Student: A tryptophan sits on a strand of this actinomycete acyl-CoA thioester hydrolase, right where a 75-residue minibinder docks. What does that site want?
The target is: MAGMTSPARSTSRERTTRWTAPVRYAETDQQGVVFNAHYLTYCDEALAAFCIERGLGAFAEDVMLKSSTLTWAAGVRHGDRVDVDASCERVGRTSLLMRFVISVEGAICCEVDTTYVYAPDGEPMEVPHAARAVLV
The starting binder is: QKKIEKEIEAISQKFSPKATRLFKKGSGGKTVYIVVPKSKKKEKYYVITFSNDPGGKTLTVTWVDEKDLKKLLKQ

Folding the sequences together gives this model.
Amino acid sequence: MAGMTSPARSTSRERTTRWTAPVRYAETDQQGVVFNAHYLTYCDEALAAFCIERGLGAFAEDVMLKSSTLTWAAGVRHGDRVDVDASCERVGRTSLLMRFVISVEGAICCEVDTTYVYAPDGEPMEVPHAARAVLV
Amino acid sequence: QKKIEKEIEAISQKFSPKATRLFKKGSGGKTVYIVVPKSKKKEKYYVITFSNDPGGKTLTVTWVDEKDLKKLLKQ
């Protein structure tokens, strides 16, 4: 897809997946500013895209958010098109650390660090070897 | 104030749609909210910390068990 930016040789630097979407009016307050909670949704979409590109769609459905920290440099408004660059920074025994960089026209608006836990039955389980081999 | 409560409710609905909410404000420059799940088993508490420091605005959402929650509340 056009949002896939992974040329062959640069896989370590191209271990990011970009998810892009327009900001919807319903996602904003009366001033046109995106509610903070919707940034978490943007990250979830980017995680799904990251995993799908790597053949891990089923894995993505089985992770649960353990912790997420969002740090804002600027707000995002209706009319903006957000770009969310997702990368996996580390894979632990039952968890993975994802980084999301949310930007508008190249300017960073929000940086997000999220730990997900693999928990297909609601309890943490060891990340499957097949997923581990592809996430990094 | 009321905008913050709407934000916390939206986050709470994302992780625990049936939750009974508990709000607790921290002193000392941070606001801490606790979302208590309505289901009694295998549910997680979510601790939402909102900070608006001069260095920037941060929001943290963390899934914790009851033991870790008690540590956080002791300060």

Tutor: That is target W72. The binder's third strand pairs with target K66 through W72, while its helix lies against target F35, N36, A37, L40 and D44. All structures and changes in binding here are predictions, not measurements. Each round is compared with the incumbent, the best design so far. Let's say "position" for the binder and keep names like W72 for the target.

Student: Round one is A to L at position 10, a helix alanine that only grazes target A37. Gain, loss or neutral?

Tutor: A predicted gain, making this the incumbent. Leucine rests against F35 and A37, probably filling hydrophobic space that alanine cannot reach.

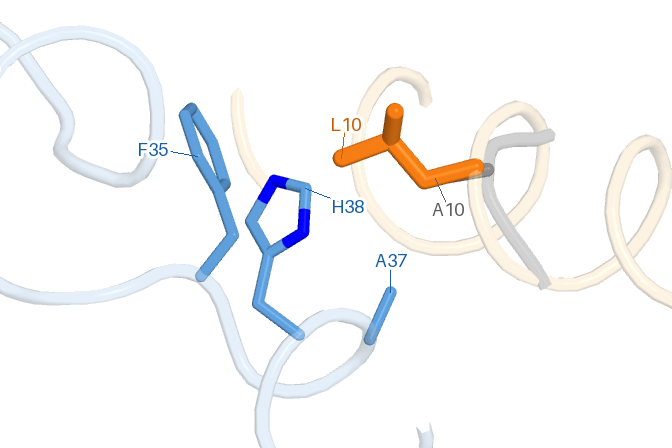
A to L at position 10 beside target F35, A37 and H38, with the old side chain gray, the new orange and the target blue. The close-ups each come from a single predicted structure, whose polar contacts are dashed; a bond that most other predictions lack is treated as absent in the text.

Student: Next come E to Y at position 7, K to Y at 14 and T to H at 58. The glutamate lies against F35 and hydrogen-bonds to the N36 and A37 backbone, the lysine touches L40 and salt-bridges D44, and the threonine brushes the target strand. Should I worry?

Tutor: Yes, binding is predicted to worsen greatly, so the incumbent stays. Tyrosine 7 loses the backbone hydrogen bonds, tyrosine 14 hydrogen-bonds to D44, and histidine 58 meets T71. This round alone cannot assign blame.

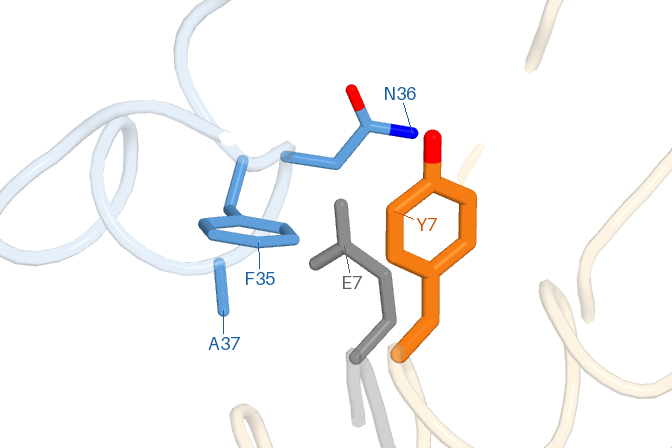
E to Y at position 7, with target F35, N36 and A37.

Student: Round three has K to Y at position 14, K to R at 44 and T to K at 58. Of the old residues, only lysine 14 has steady contacts, with L40 and D44. Does binding go down?

Tutor: No, it is predicted to go up, and all three replacements carry forward. Tyrosine sets its ring against L40 and hydrogen-bonds to D44, plausibly suiting that partly greasy, partly charged patch. Arginine reaches M64 and lysine reaches T69, so the credit is unresolved.

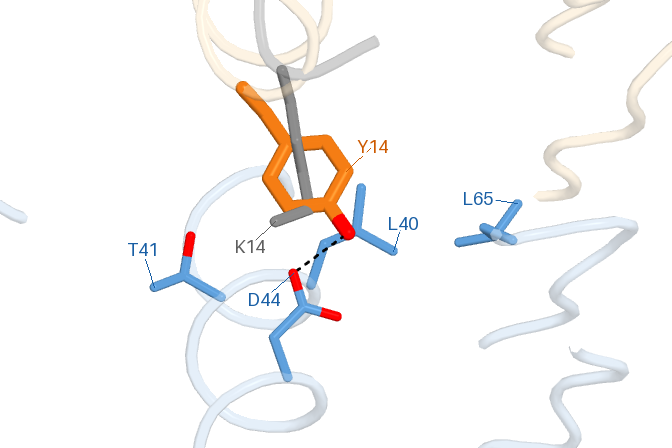
K to Y at position 14, with target L40, T41, D44 and L65.

Student: Take E to R at position 7, K to Y at 58 and L to Q at 59. These touch the N36 region, T69, and L70 and W72, respectively. Should this bind worse than the incumbent?

Tutor: Yes, far worse in the prediction, and it is dropped. The binder has no reliable placement, so new contacts cannot be read. Making a hydrophobic contact polar at position 59 is one possible cause.

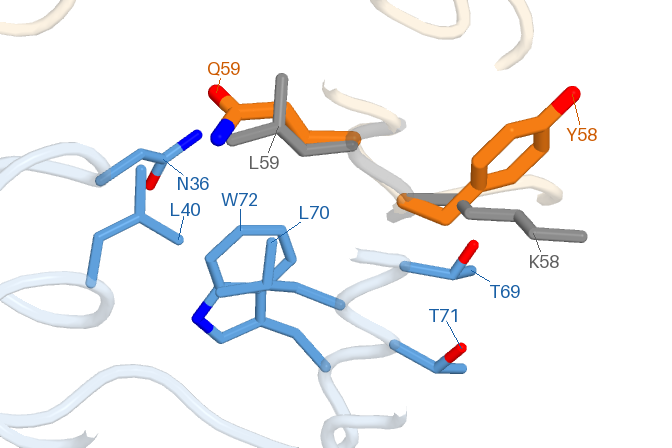
L to Q at position 59 and K to Y at 58, with target N36, L40, L70 and W72.

Student: How would you label E to Y at position 7, K to M at 41 and W to E at 63? The glutamate still holds the N36 and A37 backbone, the loop lysine touches G122, and the tryptophan covers M64 and K66.

Tutor: Neutral, as modelled, so the incumbent stands. Methionine adds M64, and glutamate 63 salt-bridges K66. Tyrosine 7 again loses the backbone bonds, so either these compensate or it alone does not explain round two.

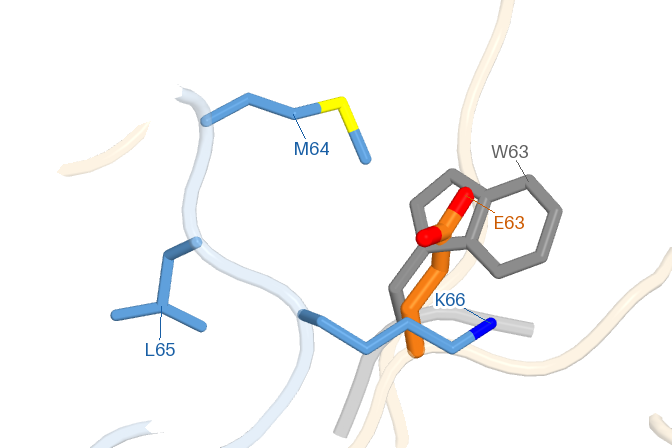
W to E at position 63, with target M64, L65 and K66.

Student: Might K to R at position 3 wreck things? That helix lysine is only just within reach of D29.

Tutor: No, it seems to leave predicted binding alone, and is not adopted. Arginine salt-bridges D29, hydrogen-bonds to the V34 backbone and touches F35, contacts that evidently add little.

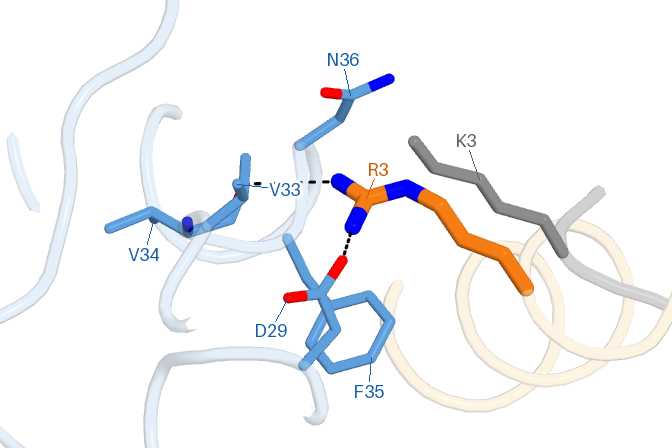
K to R at position 3, with target D29, V34 and F35.

Student: Round seven brings E to D at position 7, V to K at 47 and W to L at 63. The glutamate and tryptophan sit as before, and the valine has no lasting target contact. Does binding fall?

Tutor: No, it is computed to rise, giving a new incumbent. Aspartate keeps the backbone bonds and adds one to the N36 side chain; a short acid may suit the exposed amides at the start of that target helix. Leucine retains the K66 contacts, while lysine 47 stays off the target. No replacement is isolated.

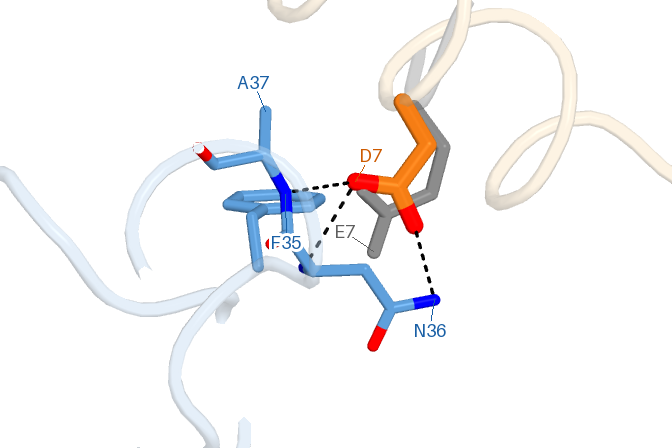
E to D at position 7, with target F35, N36 and A37.

Student: Should T to N at position 62, where threonine leans on S67, bind worse?

Tutor: No, about the same is expected, and threonine stays. Asparagine only skims K66 and S67, suggesting that the threonine's contact matters little.

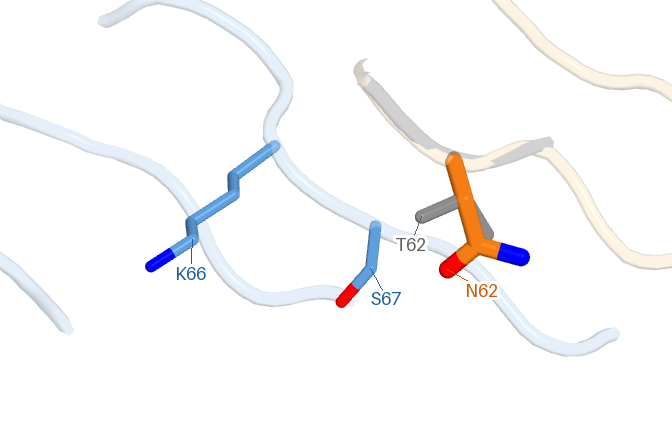
T to N at position 62, with target K66 and S67.

Student: Classify D to G at position 7, F to V at 15 and L to Q at 59. The old residues engage N36 and A37, L65, and L70 and W72, respectively.

Tutor: A large predicted loss, so it is discarded. Glycine and valine lose hold of the target. Glutamine keeps the strand pairing and W72 and bonds to N36, but no longer packs against L70. Weakening several anchors together probably explains it.

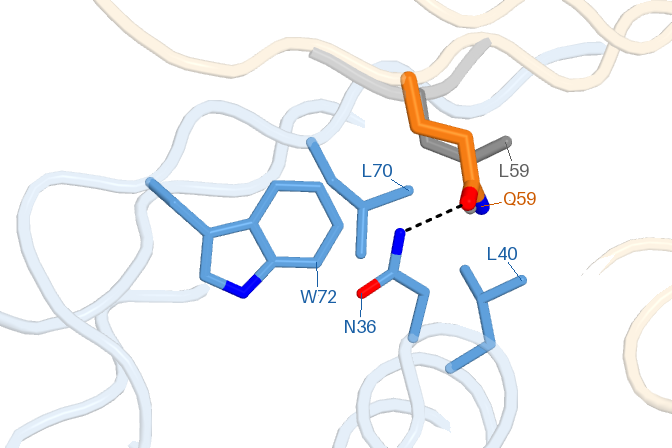
L to Q at position 59, with target N36, L40, L70 and W72.

Student: I'm uneasy about I to L at position 11, Y to I at 46 and L to K at 59. The isoleucine touches A37 and L40, the tyrosine packs against L65 and hydrogen-bonds to its backbone, and the leucine meets L70 and W72. Should I be?

Tutor: Yes, predicted binding drops sharply, and the incumbent remains. The binder shifts: leucine 11 keeps only A37, isoleucine 46 hardly reaches L65, and lysine 59 loses its contacts, strand pairing included. A charge may be unwelcome on that hydrophobic patch.

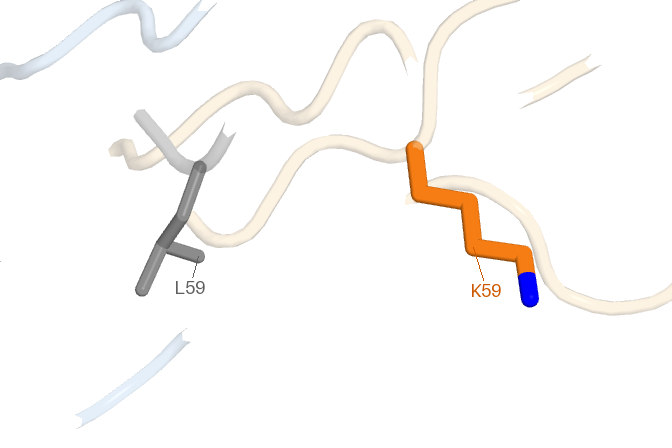
L to K at position 59, with the old binder laid onto the new pose and no target residue near enough to draw.

Student: With K to I at position 3, L to W at 10 and L to E at 63, does binding decline? Here the lysine salt-bridges D29, and the leucines touch F35 and K66, respectively.

Tutor: Yes, it is predicted to decline, and none is kept. Isoleucine loses D29, tryptophan touches F35 and H38, and glutamate stays on K66 without a salt bridge. Position 11 also loses L40, so the bulky tryptophan may be nudging the helix.

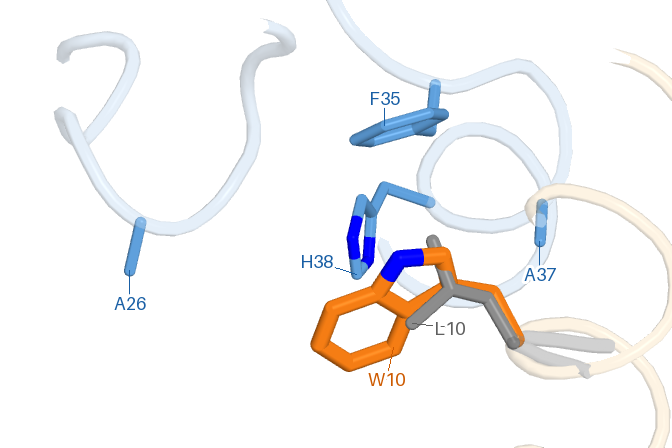
L to W at position 10, with target F35, A37 and H38.

Student: Consider K to S at position 6, Y to F at 46 and V to Y at 61. The lysine touches F35, the tyrosine holds L65, and the valine pairs with the S68 backbone. Worse than the incumbent?

Tutor: Yes, much worse by prediction, so it is set aside. Serine still touches F35, and phenylalanine keeps L65 but cannot make the hydrogen bond. Tyrosine 61 reaches L40 and L70, while position 11 loses L40. Crowding or the missing hydroxyl could be responsible.

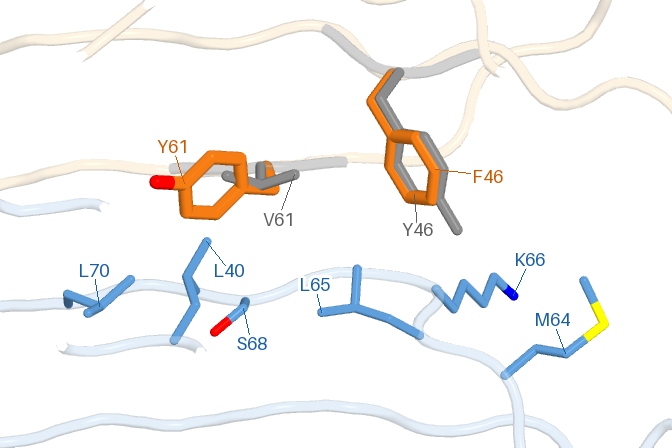
V to Y at position 61 and Y to F at 46, with target L40, L65, S68 and L70.

Student: What label fits L to I at position 10, K to Y at 41 and L to D at 63? The leucines touch F35 and K66, while the lysine now touches M64 and bonds to the E61 backbone.

Tutor: Computed as neutral, leaving the incumbent in place. Isoleucine meets F35, A37 and H38, tyrosine meets M64, A119 and G122, and aspartate salt-bridges K66. Lost polar contacts with E61, N36 and E123 may offset those additions.

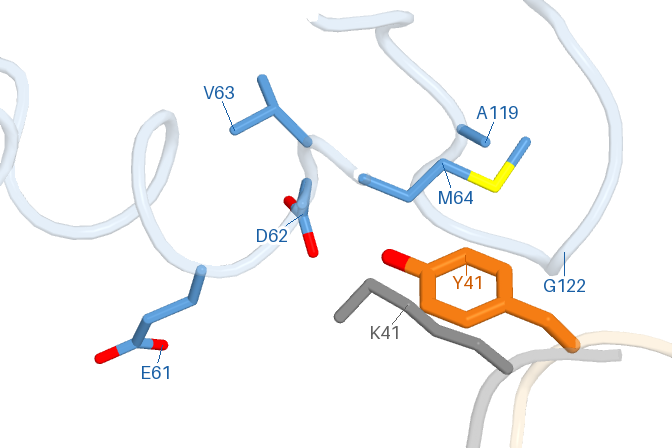
K to Y at position 41, with target E61, M64, A119 and G122.

Student: Could Y to I at position 14, Y to V at 46 and L to F at 63 do harm? The old residues hold L40 and D44, L65, and K66, respectively.

Tutor: Yes, a steep loss is predicted, and they are dropped. Isoleucine merely grazes A37 and T41, and valine has no steady contact. Phenylalanine reaches L65, but apparently cannot make up for both tyrosines' rings and hydroxyls.

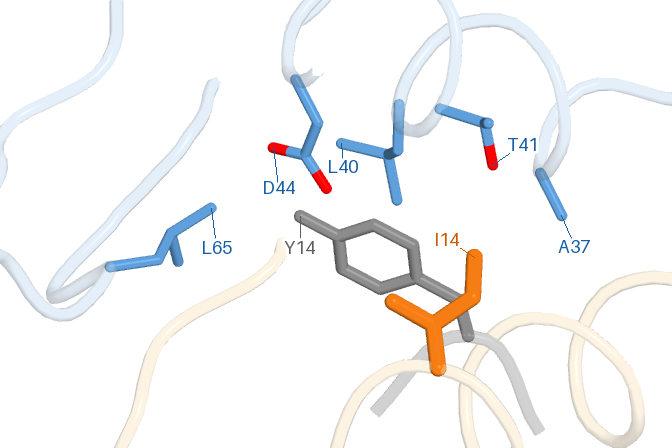
Y to I at position 14, with target A37, L40, T41 and D44.

Student: Now D to E at position 7, K to E at 42 and Y to Q at 46. The aspartate bonds to N36 and A37, the lysine salt-bridges E123, and the tyrosine holds L65. Does binding go down?

Tutor: Yes, far down in the model, so the incumbent holds. Glutamate 7 keeps the backbone bonds, as it did in earlier incumbents. The likelier causes are at positions 42 and 46, which both lose contact; an acid at 42 may also repel E123.

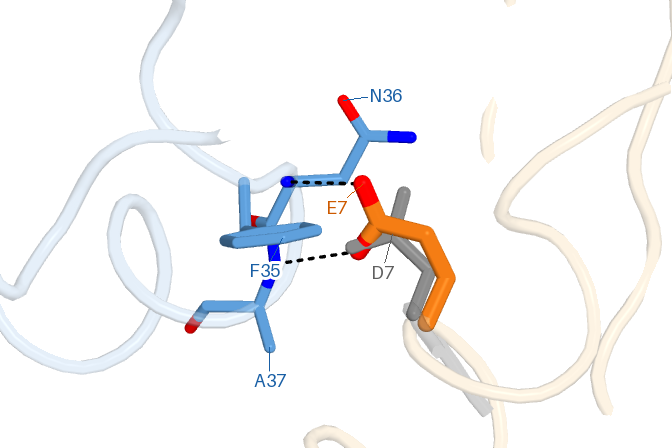
D to E at position 7, with target F35, N36 and A37.

Student: Should I to V at position 11, which rests on A37 and L40, bind worse?

Tutor: No, the prediction is about level, and isoleucine stays. Valine keeps A37 but loses L40, so losing that contact alone probably does not explain earlier declines.

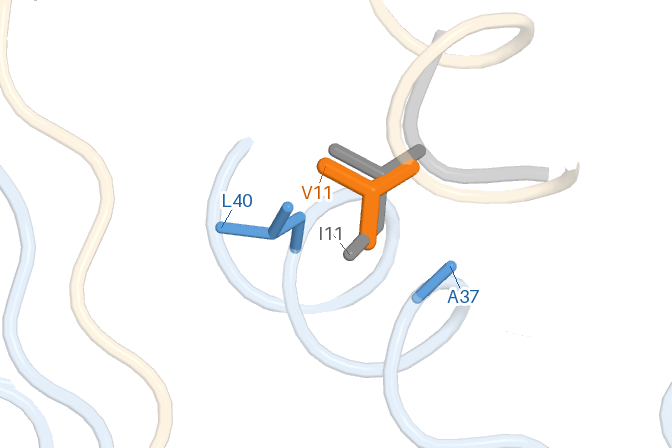
I to V at position 11, with target A37 and L40.

Student: K to R at position 3 comes up again, with the lysine now salt-bridging D29. Gain, loss or neutral?

Tutor: Neutral again in the prediction, so lysine stays. Arginine keeps the bridge and adds V34 and F35; either positive residue seems adequate.

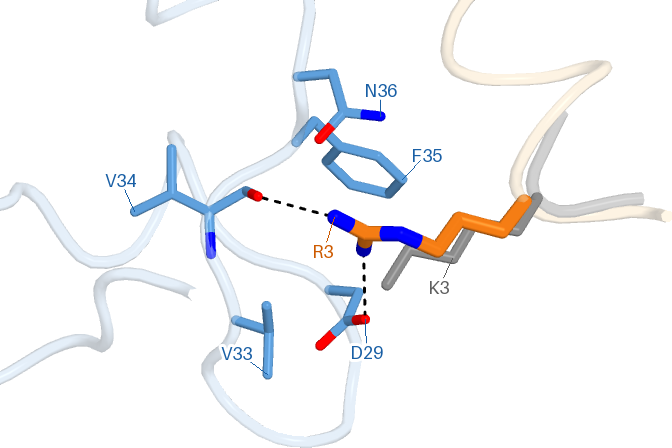
K to R at position 3, with target D29, V34 and F35.

Student: Is L to A at position 63 a worry? The leucine lies against K66 and pairs with its backbone.

Tutor: No, predicted binding hardly moves, and the incumbent stays. Alanine keeps both contacts, suggesting that the backbone matters more here than side-chain size.

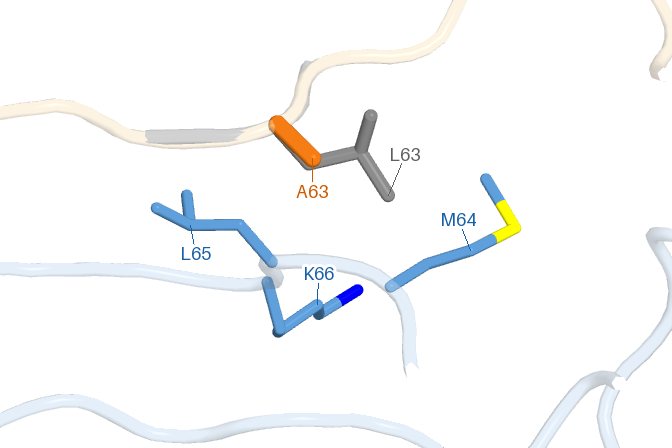
L to A at position 63, with target M64, L65 and K66.

Student: Which design is best overall?

Tutor: The one from round seven, predicted to bind far better than the start, with a confidently modelled interface. It carries the replacements from rounds one, three and seven: QKKIEKDIELISQYFSPKATRLFKKGSGGKTVYIVVPKSKKKERYYKITFSNDPGGKKLTVTLVDEKDLKKLLKQ

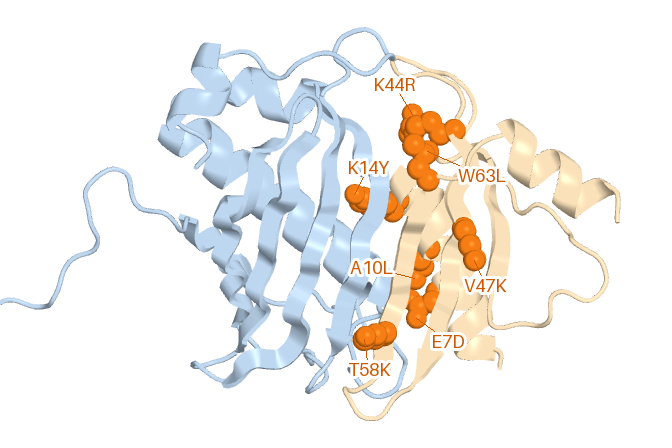
The final complex, target pale blue and binder pale orange, with side chains that differ from the start as orange spheres.

Student: So what does this target want?

Tutor: The predictions favor a binder strand paired with W72, L70, S68 and K66 through positions 57, 59, 61 and 63, with leucine at 59 and tyrosine at 46 holding L65. Every variant replacing either fares far worse, though always alongside other replacements. On the helix, they favor a medium hydrophobic residue at position 10 against F35, the one isolated gain. The best design also has aspartate at 7 for N36 and A37, tyrosine at 14 for L40 and D44, and phenylalanine at 15 for L65. Positions 3, 11 and 62 tolerate conservative replacements, and 63 accepts alanine.

Less certainly, they argue against polar residues at 59, bulky rings at 10 or 61, and removing the positive charges at 3 and 42 that face D29 and E123. Extra contacts alone do not ensure better predicted binding.